Nanobody design against quinol monooxygenase YgiN: the arginine-rich helix face

The most distinctive feature of this site is an arginine on the target's helix, flanked by two more arginines, one on the same stretch of helix and one on a neighbouring strand. Together they give the surface a strong positive charge, beside a greasy patch of leucine and proline. The target is quinol monooxygenase YgiN from Actinomycetes, an enzyme that oxidizes quinols; the sequence used may be one domain of it. The binder is a nanobody, a single antibody domain that mainly uses three loops, CDR1 to CDR3. Every structure and every verdict on binding here is computed; none comes from an experiment.

Target sequence: MTLCHPPLTGAEIAIIGQGVIDESRRADLMERLEVLRRIAADEPGTLAWQWYCDLKDPSVLCVYELYSDREALDLHREHVLHLLPGVGECFSTPIAPRRVRPMASRA
Starting nanobody: QVQLVESGGGLVQAGGSLRLSCAASGFPYSNYILYWYRQAPGKEREWVAAIITKSGRTEYADSVKGRFTISRDNAKNTVYLQMNSLKPEDTAVYYCYVFEDEDYWGQGTQVTVSA

A model of the two together, with the target as the first chain:
Amino acid sequence: MTLCHPPLTGAEIAIIGQGVIDESRRADLMERLEVLRRIAADEPGTLAWQWYCDLKDPSVLCVYELYSDREALDLHREHVLHLLPGVGECFSTPIAPRRVRPMASRA
Amino acid sequence: QVQLVESGGGLVQAGGSLRLSCAASGFPYSNYILYWYRQAPGKEREWVAAIITKSGRTEYADSVKGRFTISRDNAKNTVYLQMNSLKPEDTAVYYCYVFEDEDYWGQGTQVTVSA
């Protein structure tokens, strides 16, 4: 069985979280997310950048982002700083993302 | 024990200036984004400005561009919001906010702009 991406090194930072979409702004949110996705796709240190709808409640948006290290995360944040407030305004319950790392330390 | 403490609010006449401070302590990271939000009575919190503490890169809401300036003092771990040409619609409680491993909000400082 082949994994979808290389094994993690242990230096990675992932962001996971969820928020509730303001339905009156859903179309605007989708346009903004596409801009963010294109930026993320051009960043060598952004290993995954995924946004999902909850299976039971399509107004719940879930996020998964994976960065090769803290510097990669910081670079992404620099690239998108001017876009983040507009994304946040599209939620009725703000995303409260968590920063996580692989359970295994590097060895 | 992460702390964000705002100060510098007060009463000022329209056209005046105030400088807000947000003193940050206890963060395990040296680089984070610090945001200023404001909330007028009966309204939702509204983003005002942001700064990346390491690079100094800043962004502003359209309603405050050209009037407000966010800056930092690395030696004091303090971020400032210089508010010039204040208008009555700038009246609000101003909060600093940092998102890292969780949401960190200050207690807020009141700014009141009289006509």

Residues are numbered sequentially along each chain. The three arginines are target Arg70, Arg77 and Arg99. In the starting model, binder Glu100 in CDR3 forms salt bridges with all three, and Phe99 beside it packs on target Pro97. From CDR1, Tyr29 lies on Arg70, Asn31 hydrogen-bonds to Arg70 and Asp74, and Ile33 covers Arg77 and Leu81. From CDR2, Ile52, Ser55, Arg57 and Glu59 work along target Glu78, Leu81 and His82, while framework Trp47 rests on Pro85. Each round applies two substitutions to the incumbent, the best design so far.

The first round changes isoleucine 33 to tryptophan in CDR1 and glutamate 59 to glutamine in CDR2. Ile33 packs on target Arg77 and Leu81; Glu59 lies against Leu81 and His82. Computed binding goes down sharply, and the incumbent stays. The model offers no trustworthy placement for either new side chain. Tryptophan may simply be too bulky for the space isoleucine fills, though the loss of charge at 59 could contribute.

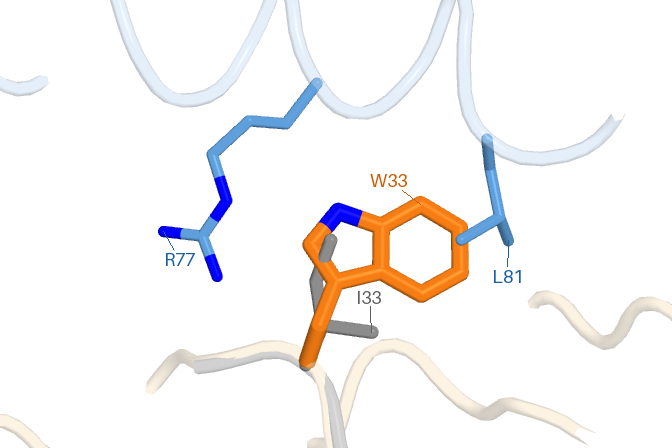
Isoleucine 33 to tryptophan, laid onto the earlier design's pose near target Arg77 and Leu81, with the old side chain gray, the new one orange and the target blue. The close-ups each come from a single predicted structure, whose polar contacts are dashed; some don't hold up in repeat predictions, and the text doesn't count them.

Next come isoleucine 33 to leucine and isoleucine 52 to asparagine. Ile52, in CDR2, packs on target Glu78 and Leu81, close to where Ile33 sits. The pair is predicted to destabilize the complex by a wide margin, so neither substitution is kept. No reliable contacts can be read from the new model. Asparagine is polar and a poor match for Leu81, which probably matters more than the mild swap at 33, but the round does not separate them.

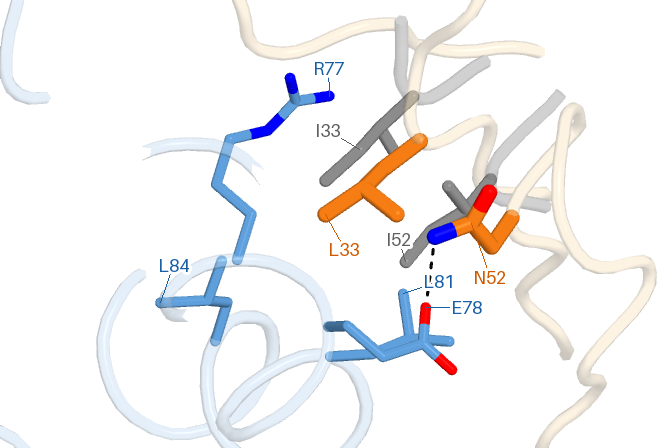
Isoleucine 52 to asparagine and isoleucine 33 to leucine, near target Arg77, Glu78, Leu81 and Leu84.

The third round pairs tyrosine 35 to phenylalanine, at the end of CDR1, with aspartate 101 to glycine in CDR3. Tyr35 only grazes target Leu84, and Asp101 has no lasting contact. The modelled interaction gets stronger, and both substitutions are carried forward. Phe35 shows no steady contact, while Gly101 lightly touches Pro97 and Arg99. Contacts this slight do not explain the gain; losing a hydroxyl near a leucine may help.

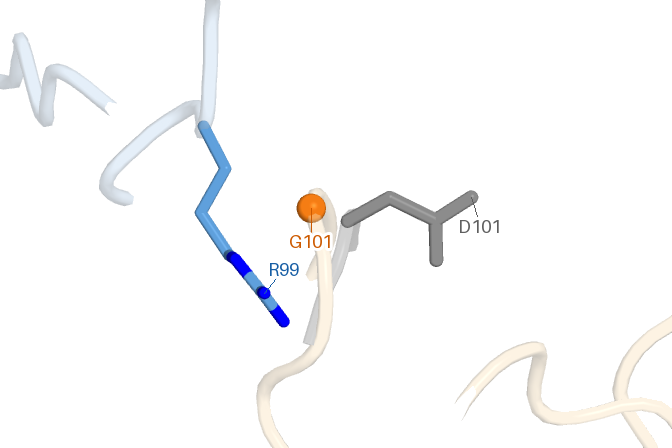
Aspartate 101 to glycine, near target Arg99.

Lysine 54 to arginine in CDR2 is now tried with aspartate 103 to glutamine in CDR3. Neither original residue holds a steady contact with the target. Computed binding goes down, and the incumbent is unchanged. The new side chains cannot be placed with confidence, and since the old ones did little at the interface, the contacts give no reason for the drop.

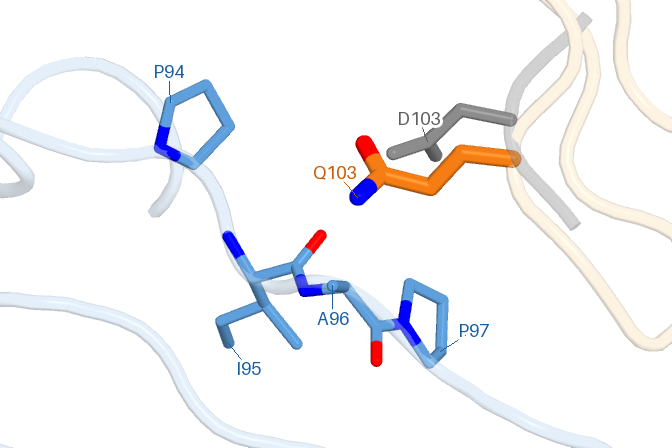
Aspartate 103 to glutamine, near target Pro94, Ile95, Ala96 and Pro97.

Threonine 58 to arginine and aspartate 103 to proline follow. Thr58, in CDR2, brushes target Leu81; Asp103 again touches nothing consistently. This pair is predicted to destabilize the complex strongly, and it is dropped. The binding arrangement becomes unreliable. Proline stiffens a backbone, so it may disturb the shape of CDR3, while a charged arginine is an awkward neighbour for Leu81; either could be at fault.

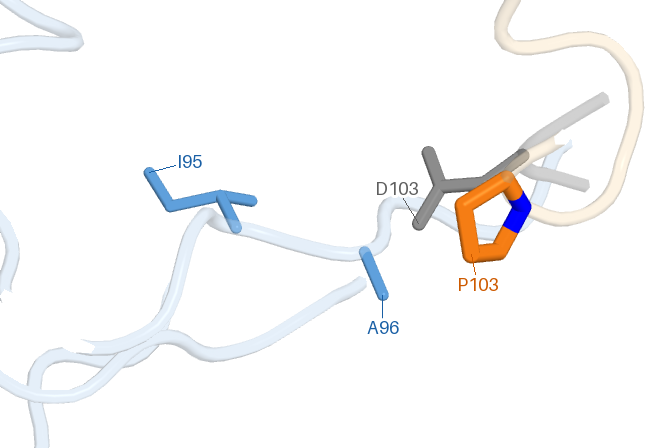
Aspartate 103 to proline, near target Ile95 and Ala96.

Tyrosine 29 to phenylalanine in CDR1 is combined with glycine 101 to alanine in CDR3. Tyr29 packs on target Arg70, and Gly101 makes its light contact with Pro97 and Arg99. The modelled interaction gets much weaker, leaving the incumbent in place. With no dependable pose, the blame cannot be assigned. One possibility is that even a methyl group is unwelcome at 101 in this version of the loop.

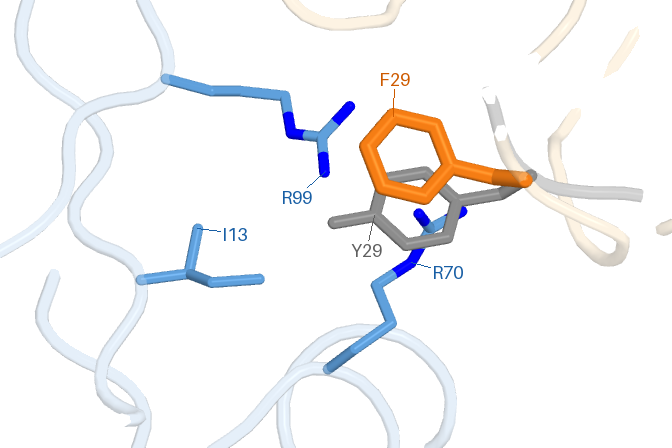
Tyrosine 29 to phenylalanine, near target Ile13, Arg70 and Arg99.

The same change at 29, tyrosine to phenylalanine, returns with glutamate 100 to aspartate. Glu100 is the residue that bridges target Arg70, Arg77 and Arg99. Computed binding falls a long way, and both substitutions are discarded. The model loses a confident arrangement. Aspartate keeps the negative charge but is shorter, so it may not reach all three arginines as well.

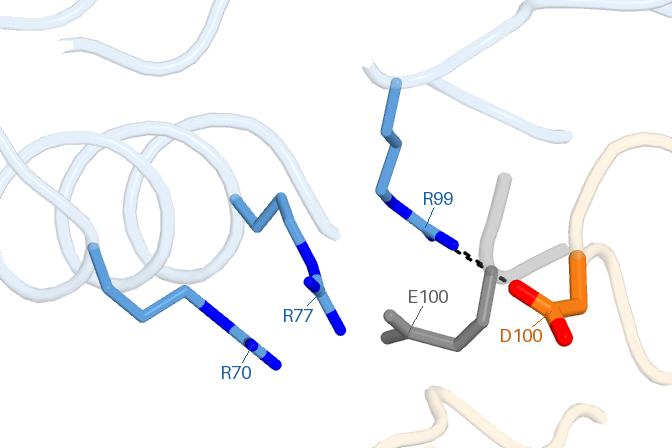
Glutamate 100 to aspartate, near target Arg70, Arg77 and Arg99.

Here isoleucine 33 becomes phenylalanine, and phenylalanine 99 in CDR3 becomes alanine. Ile33 covers target Arg77 and Leu81, and Phe99 packs on Pro97 and Arg99. The pair is predicted to destabilize the complex, so the incumbent remains. This time the contacts are readable: Phe33 packs on Arg77, Glu78 and Leu81, but Ala99 keeps only a hydrogen bond from its backbone to Arg77. Ser55 loses its hydrogen bond to Glu78, and Arg57 its packing on Leu81. The missing aromatic ring at 99 is a likely contributor.

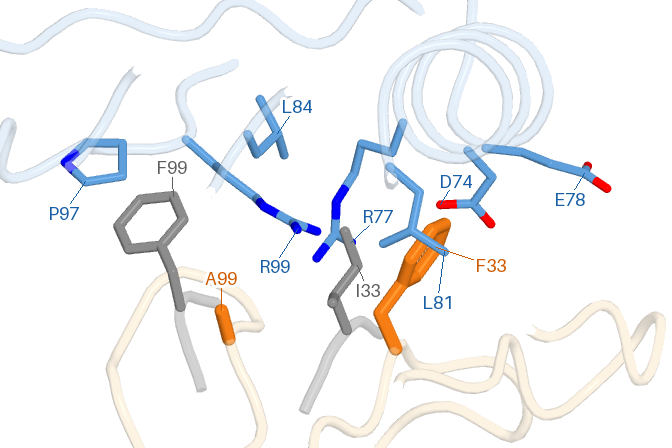
Isoleucine 33 to phenylalanine and phenylalanine 99 to alanine, near target Asp74, Arg77, Glu78, Leu81, Leu84, Pro97 and Arg99.

Arginine 57 to serine in CDR2 joins phenylalanine 99 to tyrosine in CDR3. The side chain of Arg57 hydrogen-bonds to the backbone of target Glu78 and to His82, and packs on Leu81; Phe99 sits on Pro97 and Arg99. The modelled interaction weakens greatly, and the pair is rejected. No new contacts can be trusted. Serine is too short to replace arginine's reach, which may account for much of the loss, but the tyrosine is not cleared.

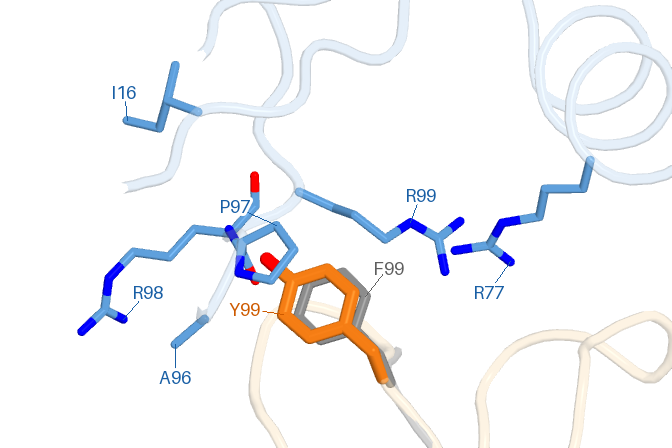
Phenylalanine 99 to tyrosine, laid onto the earlier design's pose near target Ile16, Arg77, Ala96, Pro97, Arg98 and Arg99.

Position 57 is changed again, arginine to aspartate, with aspartate 103 to glutamate. Arg57 still holds Glu78, Leu81 and His82 of the target, while Asp103 has no steady partner. Computed binding drops heavily, and the incumbent stands. The pose is not dependable. Aspartate reverses the charge beside the negative target residue Glu78, so repulsion is a reasonable inference.

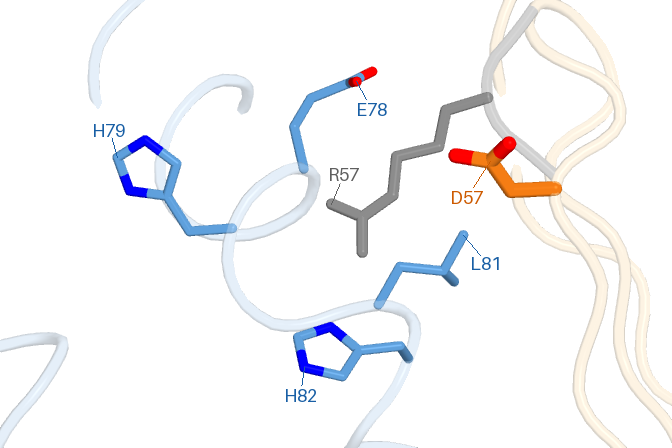
Arginine 57 to aspartate, near target Glu78, His79, Leu81 and His82.

Tyrosine 32 to leucine in CDR1 is tested alongside arginine 57 to histidine. Tyr32 merely grazes target Arg77; Arg57 has the same contacts as before. The complex is predicted to be strongly destabilized, and neither substitution is adopted. Nothing reliable can be read from the new pose. Histidine is shorter than arginine and often uncharged, which would make it a weaker partner for Glu78.

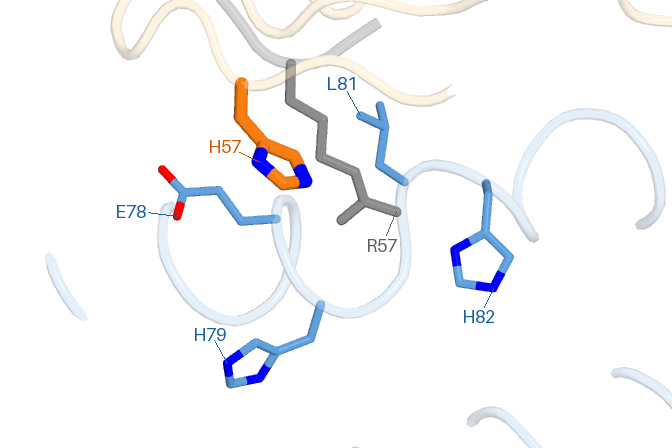
Arginine 57 to histidine, near target Glu78, His79, Leu81 and His82.

Two CDR3 neighbours change together: glycine 101 to serine and glutamate 102 to tyrosine. Gly101 lightly touches target Pro97 and Arg99, and Glu102 has no lasting contact. The modelled interaction becomes far weaker, so the incumbent is retained. The placement is again uncertain. Tyrosine removes a negative charge from a loop facing arginines and adds bulk, either of which could hurt.

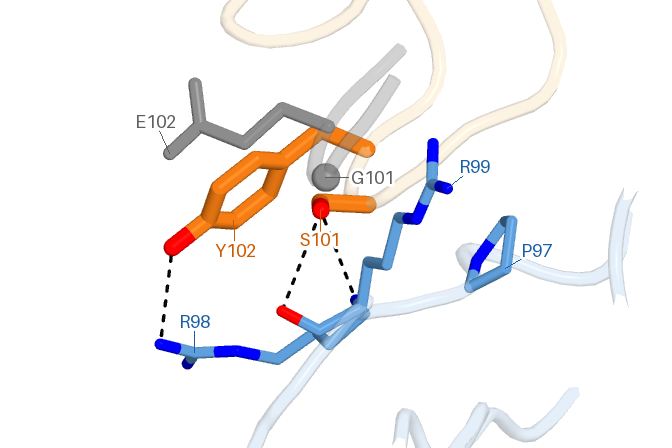
Glycine 101 to serine and glutamate 102 to tyrosine, near target Pro97, Arg98 and Arg99.

In CDR2, isoleucine 52 is replaced by tyrosine and glutamate 59 by asparagine. Ile52 packs on target Glu78 and Leu81, and Glu59 on Leu81 and His82. Computed binding goes down by a large amount, and the pair is set aside. No clear interface emerges. Tyrosine is much larger than isoleucine and may not fit, though the change at 59 is equally exposed to suspicion.

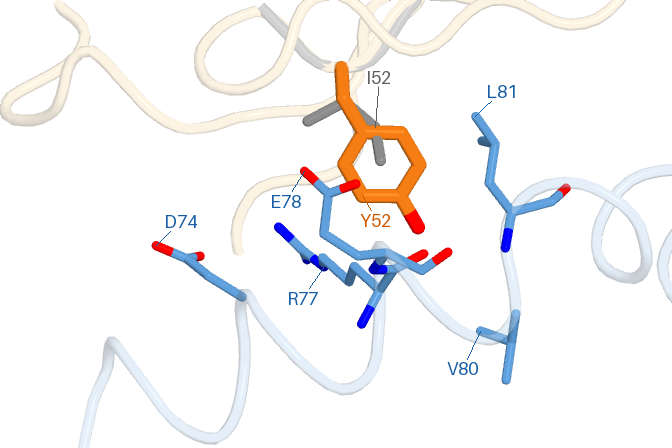
Isoleucine 52 to tyrosine, laid onto the earlier design's pose near target Asp74, Arg77, Glu78, Val80 and Leu81.

Glycine 101 to aspartate, which restores the starting residue, is paired with aspartate 103 to glutamine. Gly101 only brushes target Pro97 and Arg99, and Asp103 contacts nothing steadily. The pair is predicted to stabilize the complex, and it becomes part of the incumbent. Asp101 now packs on Arg99 and Gln103 on Pro94, although Arg57 loses its hydrogen bond to His82. A negative residue beside Arg99 is a sensible match of charge, but the two changes share the credit.

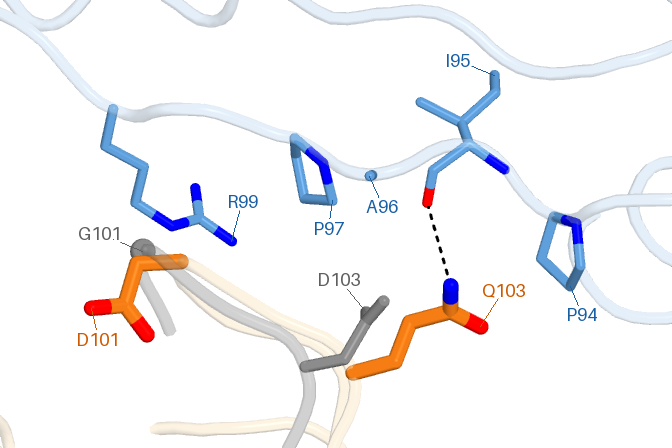
Glycine 101 to aspartate and aspartate 103 to glutamine, near target Pro94, Ile95, Ala96, Pro97 and Arg99.

Asparagine 31 to glutamine in CDR1 now accompanies lysine 54 to arginine in CDR2. Asn31 hydrogen-bonds to target Asp74; Lys54 has no steady contact. The modelled interaction gets much weaker, and the incumbent is kept. Arg54 gains a salt bridge with Asp74, yet Gln31 barely meets that same residue. Glutamine's extra length may spoil the fit at 31, and the new salt bridge does not make up for the overall loss.

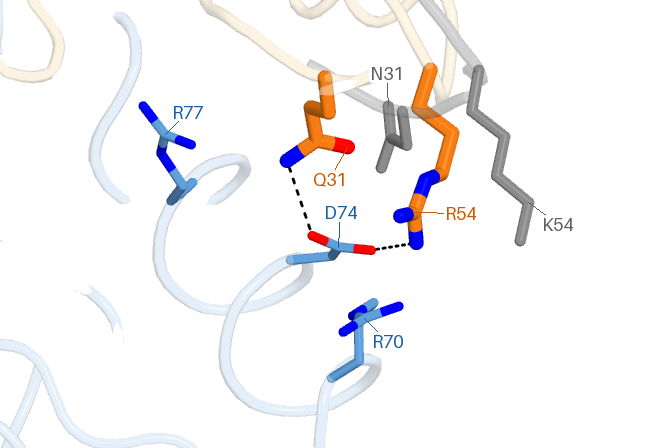
Asparagine 31 to glutamine and lysine 54 to arginine, near target Arg70, Asp74 and Arg77.

Tyrosine 29 to phenylalanine is tried with isoleucine 33 to leucine, both in CDR1. Tyr29 now touches target Arg70 only lightly, and Ile33 packs on Arg77 and Leu81. Computed binding goes up, and both are carried forward. Phe29 keeps the same light touch and Leu33 packs on Arg77. Elsewhere, Phe35 gains packing on Leu84, Ile52 on Arg77, and Arg57 a salt bridge with Glu78. Leucine's different shape may let its neighbours settle better, but the pair is not separated.

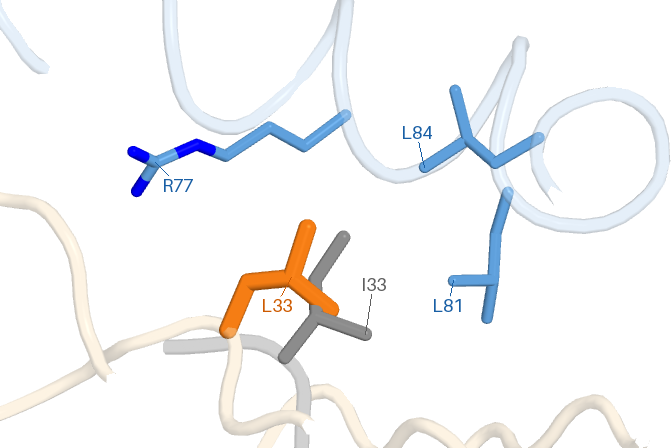
Isoleucine 33 to leucine, near target Arg77, Leu81 and Leu84.

Asparagine 31 to glutamine comes back, this time with leucine 33 to isoleucine. Asn31 now makes a backbone hydrogen bond to target Arg70, and Leu33 packs on Arg77. The complex is predicted to be destabilized strongly, so the incumbent holds. Gln31 just skims Arg70 and Asp74. Ile33 regains Leu81, but Phe35 loses Leu84, Ile52 loses Arg77, and Phe99 loses its backbone hydrogen bond to Arg77. The longer side chain at 31 may again fit poorly.

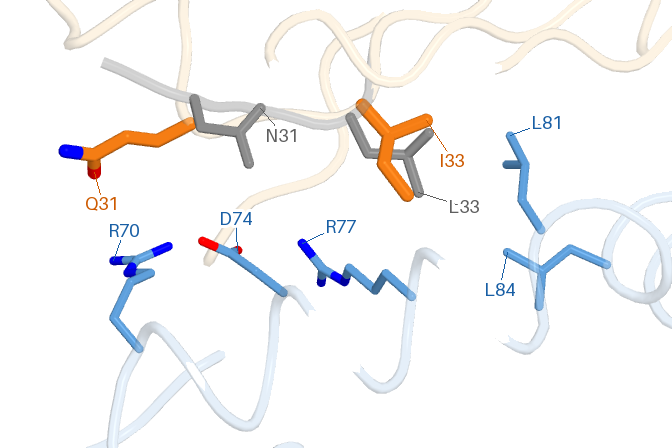
Leucine 33 to isoleucine and asparagine 31 to glutamine, near target Arg70, Asp74, Arg77, Leu81 and Leu84.

Leucine 33 to isoleucine is then joined by lysine 54 to arginine. Leu33 packs on target Arg77, and Lys54 has no steady contact. Computed binding goes down, and neither change is kept. Ile33 reaches Arg77 and Leu81, and Arg54 bridges to Asp74, but the contacts of Phe35 with Leu84, Ile52 with Arg77, and the salt bridge from Arg57 to Glu78 all disappear. Those losses plausibly outweigh the gains.

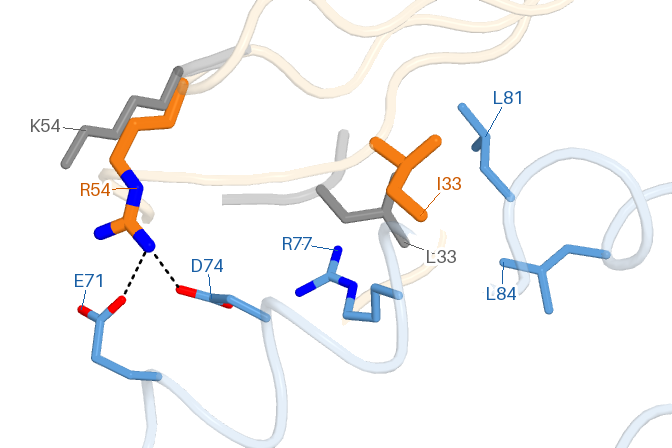
Leucine 33 to isoleucine and lysine 54 to arginine, near target Glu71, Asp74, Arg77, Leu81 and Leu84.

The overall best is therefore the incumbent that entered this last round. It differs from the start by Phe29, Leu33, Phe35 and Gln103, and its computed binding is far better, with moderate confidence in the modelled interface.

Final nanobody: QVQLVESGGGLVQAGGSLRLSCAASGFPFSNYLLFWYRQAPGKEREWVAAIITKSGRTEYADSVKGRFTISRDNAKNTVYLQMNSLKPEDTAVYYCYVFEDEQYWGQGTQVTVSA

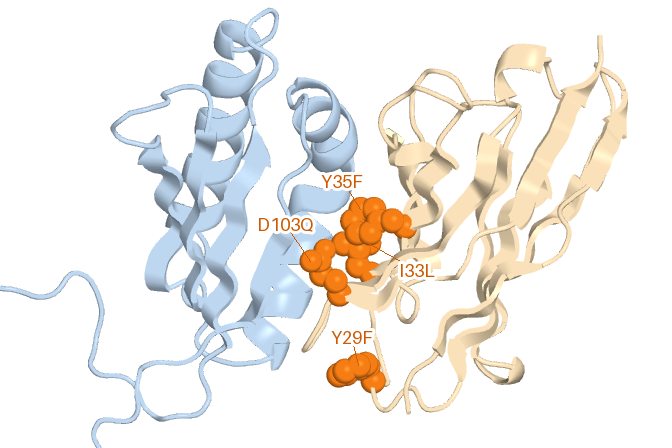
The whole final complex, with the target pale blue, the binder pale orange and the side chains that differ from the start as orange spheres.

What this target wants, as far as the predictions favor anything, is negative charge for its arginines and well-fitted greasy side chains for its leucines and prolines. In CDR3, they favor glutamate at 100, facing Arg70 and Arg77, and phenylalanine at 99, packed around Pro97 and Arg99; the aspartate, alanine and tyrosine alternatives all sit in losing pairs. At 101, glycine and aspartate both appear in improved designs, while alanine and serine do not. Glutamine at 103 succeeds in one pairing and fails in another, so its value depends on context or partner.

In CDR2, the predictions favor isoleucine at 52 against Leu81, and arginine at 57, whose length and positive charge suit Glu78. Serine, aspartate and histidine at 57 all accompany large drops. Glutamate at 59 is also best left alone. In CDR1, they favor asparagine at 31, a medium-sized greasy residue at 33, with leucine ahead of isoleucine in the final setting, and phenylalanine at 35 near Leu84. Phenylalanine at 29 is tolerated, though it also appears in two failed pairs.

The things to avoid are bulky or polar replacements in the greasy patch, and arginine at 54, which loses in all three pairings even when it gains a salt bridge to Asp74. An added contact is not a gain if its neighbours let go. Because every round changes two residues, these remain leanings about single positions, not proofs.